Client: What is the target, and where does the binder sit?

Consultant: It is a DUF2599 domain-containing protein from Catenibacterium, possibly just one domain of it. The site combines helices with nearby loops. Every structure and binding verdict here comes from computation, not experiment.

Client: The target sequence is: MDMLKASIKTYTYNEYFKSVKWITRKGVVSLSITPTSKLYGRTYNNANVLAVHAATAWSLLYKKHKSSSKWKNTASLEAQFNCHVIFAGPNKTPWNIEPHRTETNWAIVVKNFCNP

The starting nanobody, numbered sequentially along its chain, is: QVQLQESGGGLVQAGGSLRLSCAASGNTNRIILTGWYRQAPGKERELVASIILVKYTNYADSVKGRFTISRDNAKNTVYLQMNSLKPEDTAVYYCAASEGFSDPRALFTPSGMNYWGQGTQVTVSS

What happens with the binder edits G100N and F101M in CDR3?

Consultant: Binder G100 has no steady contact, and F101 only grazes target F87. With both edits, predicted affinity increases, so this becomes the running best. N100 brushes F87, while M101 lies against target G41 and I86. Binder S102 gains a hydrogen bond to target R42 and P104 reaches F87, though I32 leaves I86. Flexible methionine may fit this surface well, but neither edit can be credited alone.

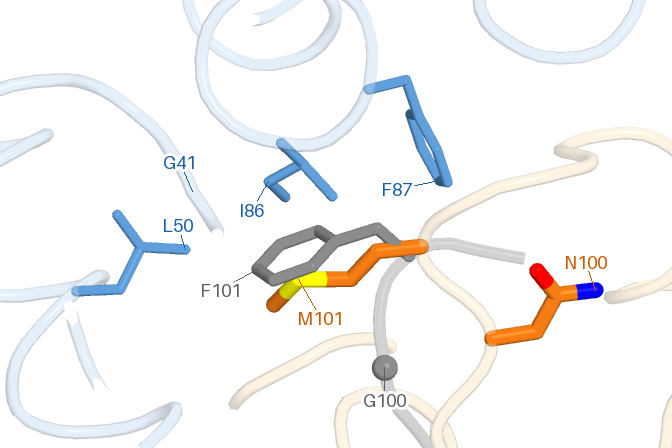
G100N and F101M near target G41, L50, I86 and F87, with old side chains gray, new ones orange and target residues blue. These views use one predicted model apiece and draw its polar contacts as dashes; a bond that most other predictions lack is treated as absent in the text.

Client: What about K55G with M101F?

Consultant: K55, in CDR2, forms a salt bridge with target E78, and M101 touches G41 and I86. Predicted affinity is about unchanged, so the running best stays. G55 has no steady partner, and F101 keeps only I86. New contacts from binder I52 to target F87 and binder V54 to target I86 may offset the losses.

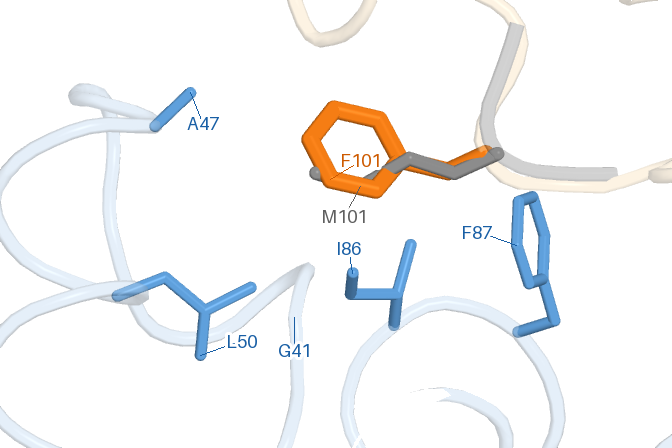
M101F with target G41, A47, L50, I86 and F87.

Client: And R30K with L53M?

Consultant: R30, in CDR1, rests against target N45, and L53, in CDR2, against A47 and A51. This design is expected to bind about as well as the running best, and is not kept. K30 only skims N45, while M53 contacts L50, A51 and I86. Both edits preserve the side chain's character, which may explain the tolerance.

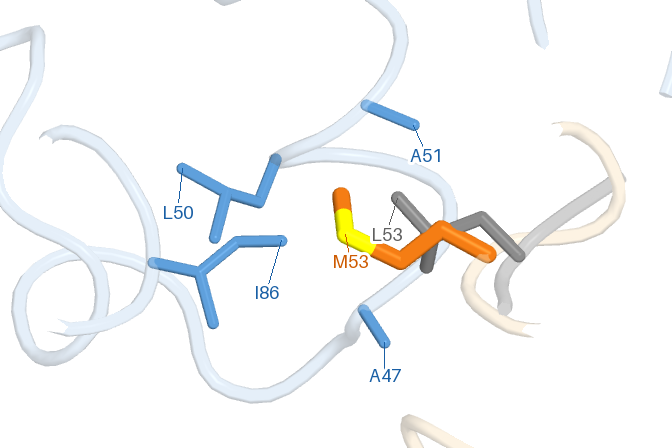
L53M with target A47, L50, A51 and I86.

Client: How does I52V with L53D fare?

Consultant: I52, in CDR2, leans on target W106, and L53 on the two alanines. Predicted affinity decreases sharply, and the binder cannot be placed reliably. Burying aspartate's charge against nonpolar alanines is a plausible cause, though this pair does not separate the edits.

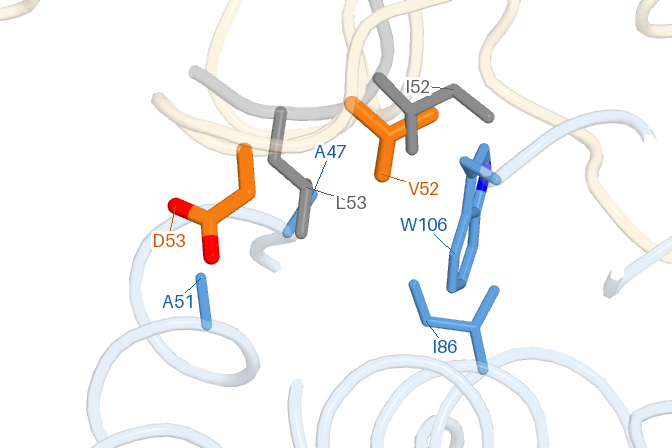
I52V and L53D with target A47, A51, I86 and W106.

Client: What does F108Y do?

Consultant: F108, in CDR3, covers target A107, V110 and K111. The design is expected to be a stronger binder and becomes the running best. Y108 keeps A107 and V110, while the S102 hydrogen bond to R42 disappears. Tyrosine retains the ring and adds a hydroxyl, but the contacts do not explain the gain.

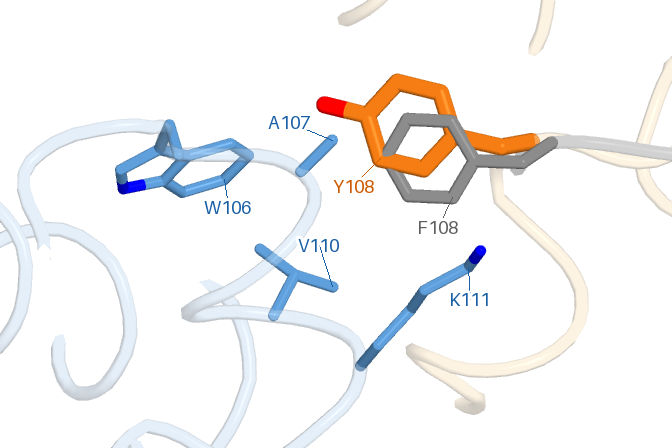
F108Y with target W106, A107, V110 and K111.

Client: And N29L with Y108P?

Consultant: N29, in CDR1, nestles against target N46 and hydrogen-bonds to it, while its backbone bonds to that of A47. Y108 sits on A107 and V110. A much weaker binder is expected, with no dependable pose. Leucine cannot make side-chain hydrogen bonds, and proline removes the aromatic ring and constrains the loop, so either could be responsible.

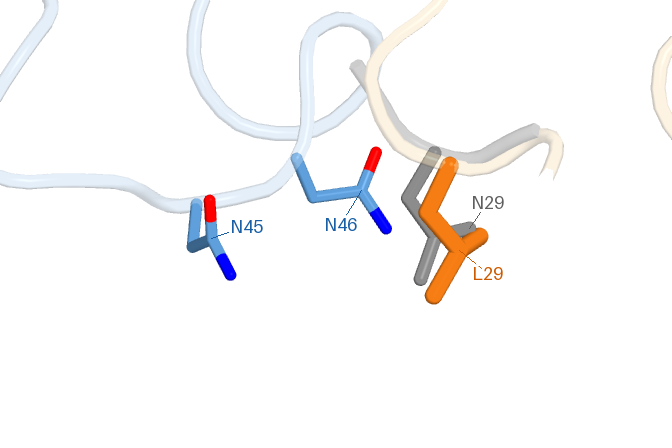
N29L with target N45 and N46.

Client: What about K55T?

Consultant: K55 pairs with target E78. Predicted affinity decreases steeply. T55 finds no steady contact, and a new hydrogen bond from binder R105 to the target K111 backbone does not compensate. Losing the salt bridge probably matters, but the design with glycine here held level, so backbone flexibility or its accompanying edit may count too.

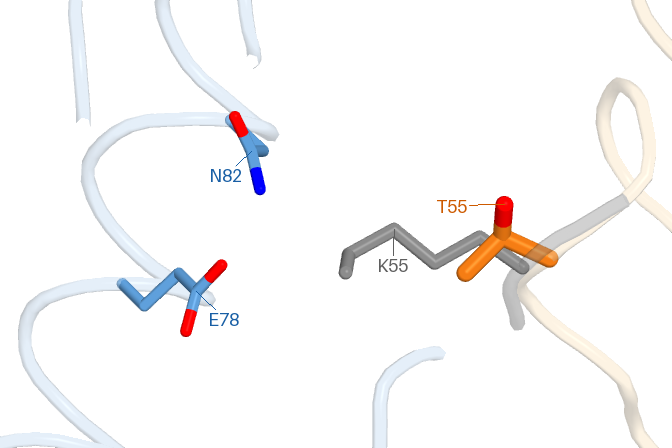
K55T with target E78 and N82.

Client: How about R30S with L107G?

Consultant: R30 contacts target N45, and L107, in CDR3, lies against F87. This is expected to be a far weaker binder, and its placement is uncertain. Both edits strip away side-chain bulk, and glycine may also loosen CDR3, but their effects cannot be separated.

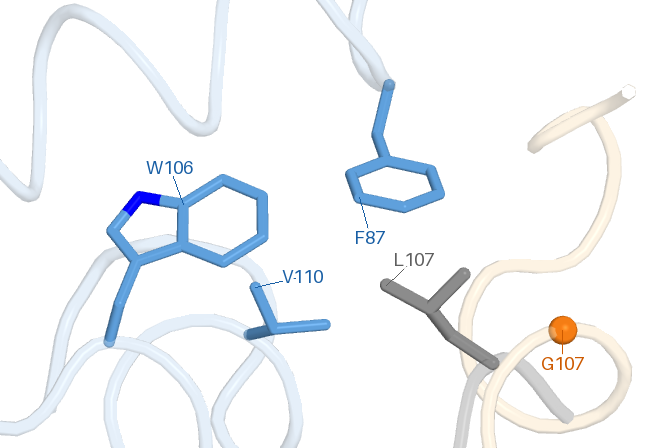
L107G laid onto the earlier design's pose, with target F87, W106 and V110.

Client: And N29T with P104I?

Consultant: N29 bonds to target N46 and A47, while P104, in CDR3, sits against F87, V110 and F113. There is a large decrease in predicted affinity, and no trustworthy pose emerges. Threonine may be too short to bond like asparagine, and isoleucine lacks proline's backbone restraint. Either or both could matter.

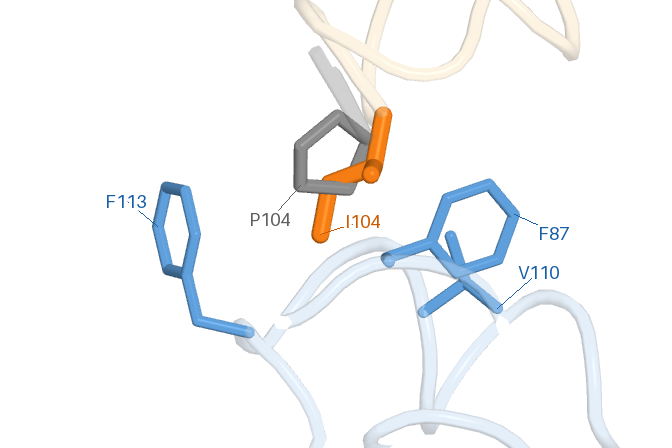
P104I with target F87, V110 and F113.

Client: What does I52V do alone?

Consultant: I52 touches target W106. Predicted affinity increases, making this the running best. V52 still touches W106, so the contacts offer no clear explanation, though a smaller side chain may fit more comfortably. This points to L53D as the likely problem in the earlier pair.

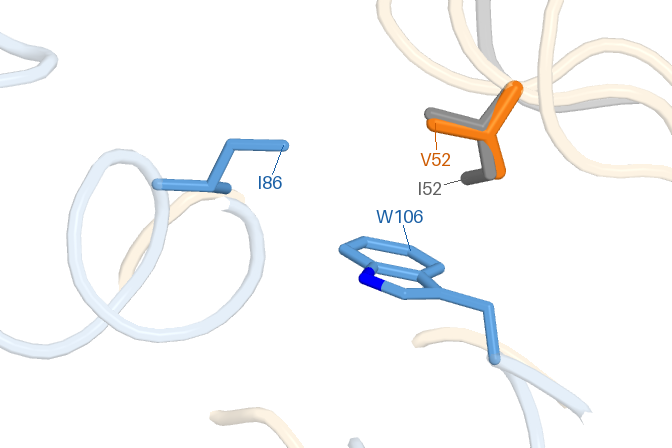
I52V with target I86 and W106.

Client: What about P104V?

Consultant: P104 meets target F87, V110 and F113. The design is expected to be a much weaker binder. V104 reaches the same residues, but binder L107 loses contact with target W106. Proline therefore seems to supply loop shape as well as nonpolar surface.

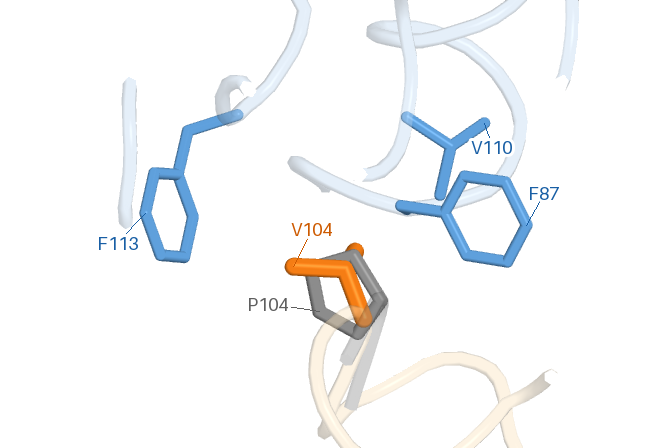
P104V with target F87, V110 and F113.

Client: And Y108N?

Consultant: In the running best, Y108 spans target A107, V110 and K111. Predicted affinity decreases greatly. N108 merely brushes A107, suggesting that a small polar side chain cannot cover this helical patch as an aromatic ring does.

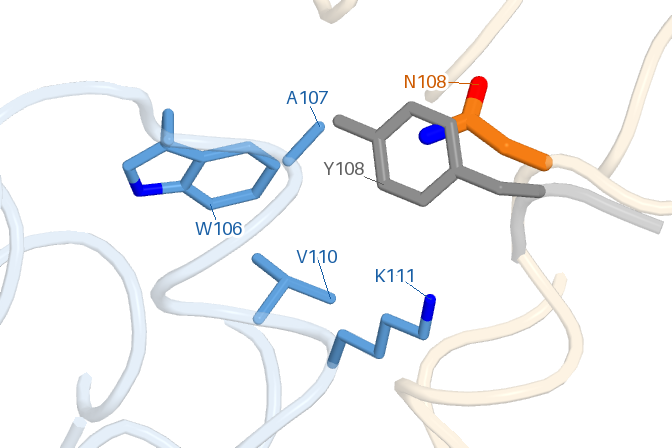
Y108N with target W106, A107, V110 and K111.

Client: How does N29D fare?

Consultant: N29 hydrogen-bonds to target N46 and, through its backbone, to A47. A far weaker binder is expected. D29 still touches N46 and keeps the backbone bond, but the hydrogen bond to N46 goes. Binder N73 gains one to target N48, while L107 loses W106 and Y108 loses K111. Aspartate has nearly the same shape but is charged and lacks a side-chain donor, so the neutral amide appears important.

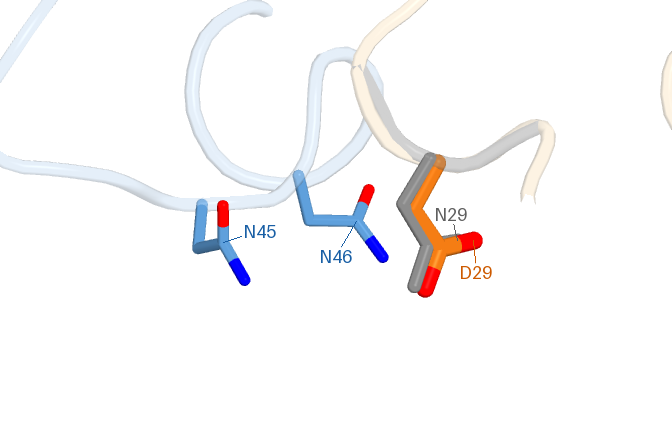
N29D with target N45 and N46.

Client: What about K55L with S102R?

Consultant: K55 bridges to target E78, and S102, in CDR3, lightly touches F87. Predicted affinity decreases, though less drastically than with K55T. L55 has no steady contact, and R102 presses against target R42, bringing positive charges together. Both the lost bridge and repulsion may contribute.

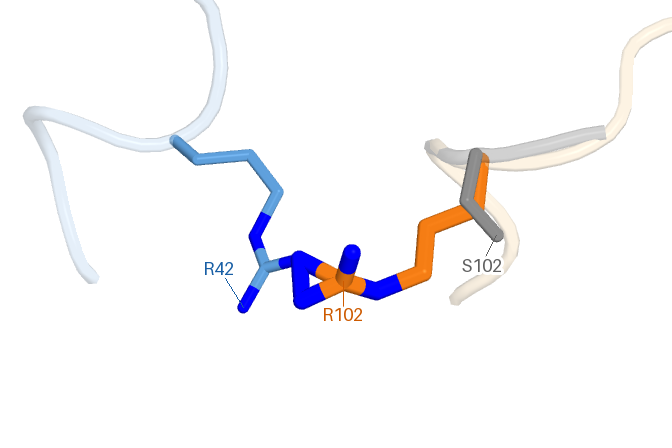
S102R with target R42.

Client: And L107M?

Consultant: L107 rests against target F87 and W106. This design is expected to be a much weaker binder. M107 keeps both partners, but binder M101 loses target I86. Branched leucine may brace the loop better, although the contacts hardly explain so large an effect.

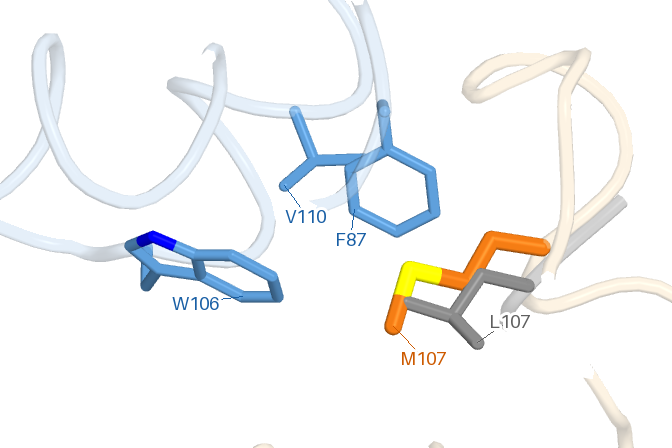
L107M with target F87, W106 and V110.

Client: Which design is best overall?

Consultant: The one carrying I52V, G100N, F101M and F108Y. It is expected to be a much stronger binder than the start, with moderate confidence in the modelled interface.

Its sequence is: QVQLQESGGGLVQAGGSLRLSCAASGNTNRIILTGWYRQAPGKERELVASIVLVKYTNYADSVKGRFTISRDNAKNTVYLQMNSLKPEDTAVYYCAASENMSDPRALYTPSGMNYWGQGTQVTVSS

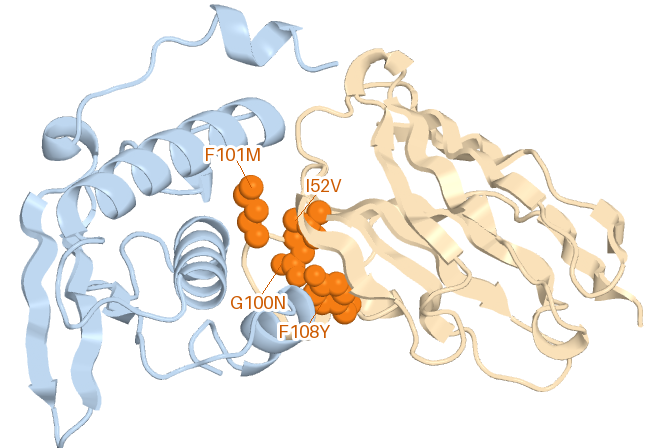
The final complex, with the target pale blue, the binder pale orange and side chains that differ from the start as orange spheres.

Client: So what does this target want from a binder?

Consultant: The predictions favor a well-shaped CDR3 over the target's nonpolar patch of F87, W106, V110 and F113, with proline at binder position 104, leucine at 107 and an aromatic ring, preferably tyrosine, at 108. M101, which arrived with N100, extends the coverage to target G41 and I86.

In CDR2, they favor valine at 52 against target W106, a nonpolar side chain at 53 by A51, and lysine at 55 facing E78. Binder Y56, never edited, bonds to target N82 and touches W106. In CDR1, they favor asparagine at 29 for target N46, with R30 beside N45.

Avoid negative charge at 29, threonine at 55 and a small polar residue at 108, and probably also negative charge at 53 or positive charge near target R42. At 104 and 107, even nonpolar replacements that keep the same partners sharply lower predicted affinity.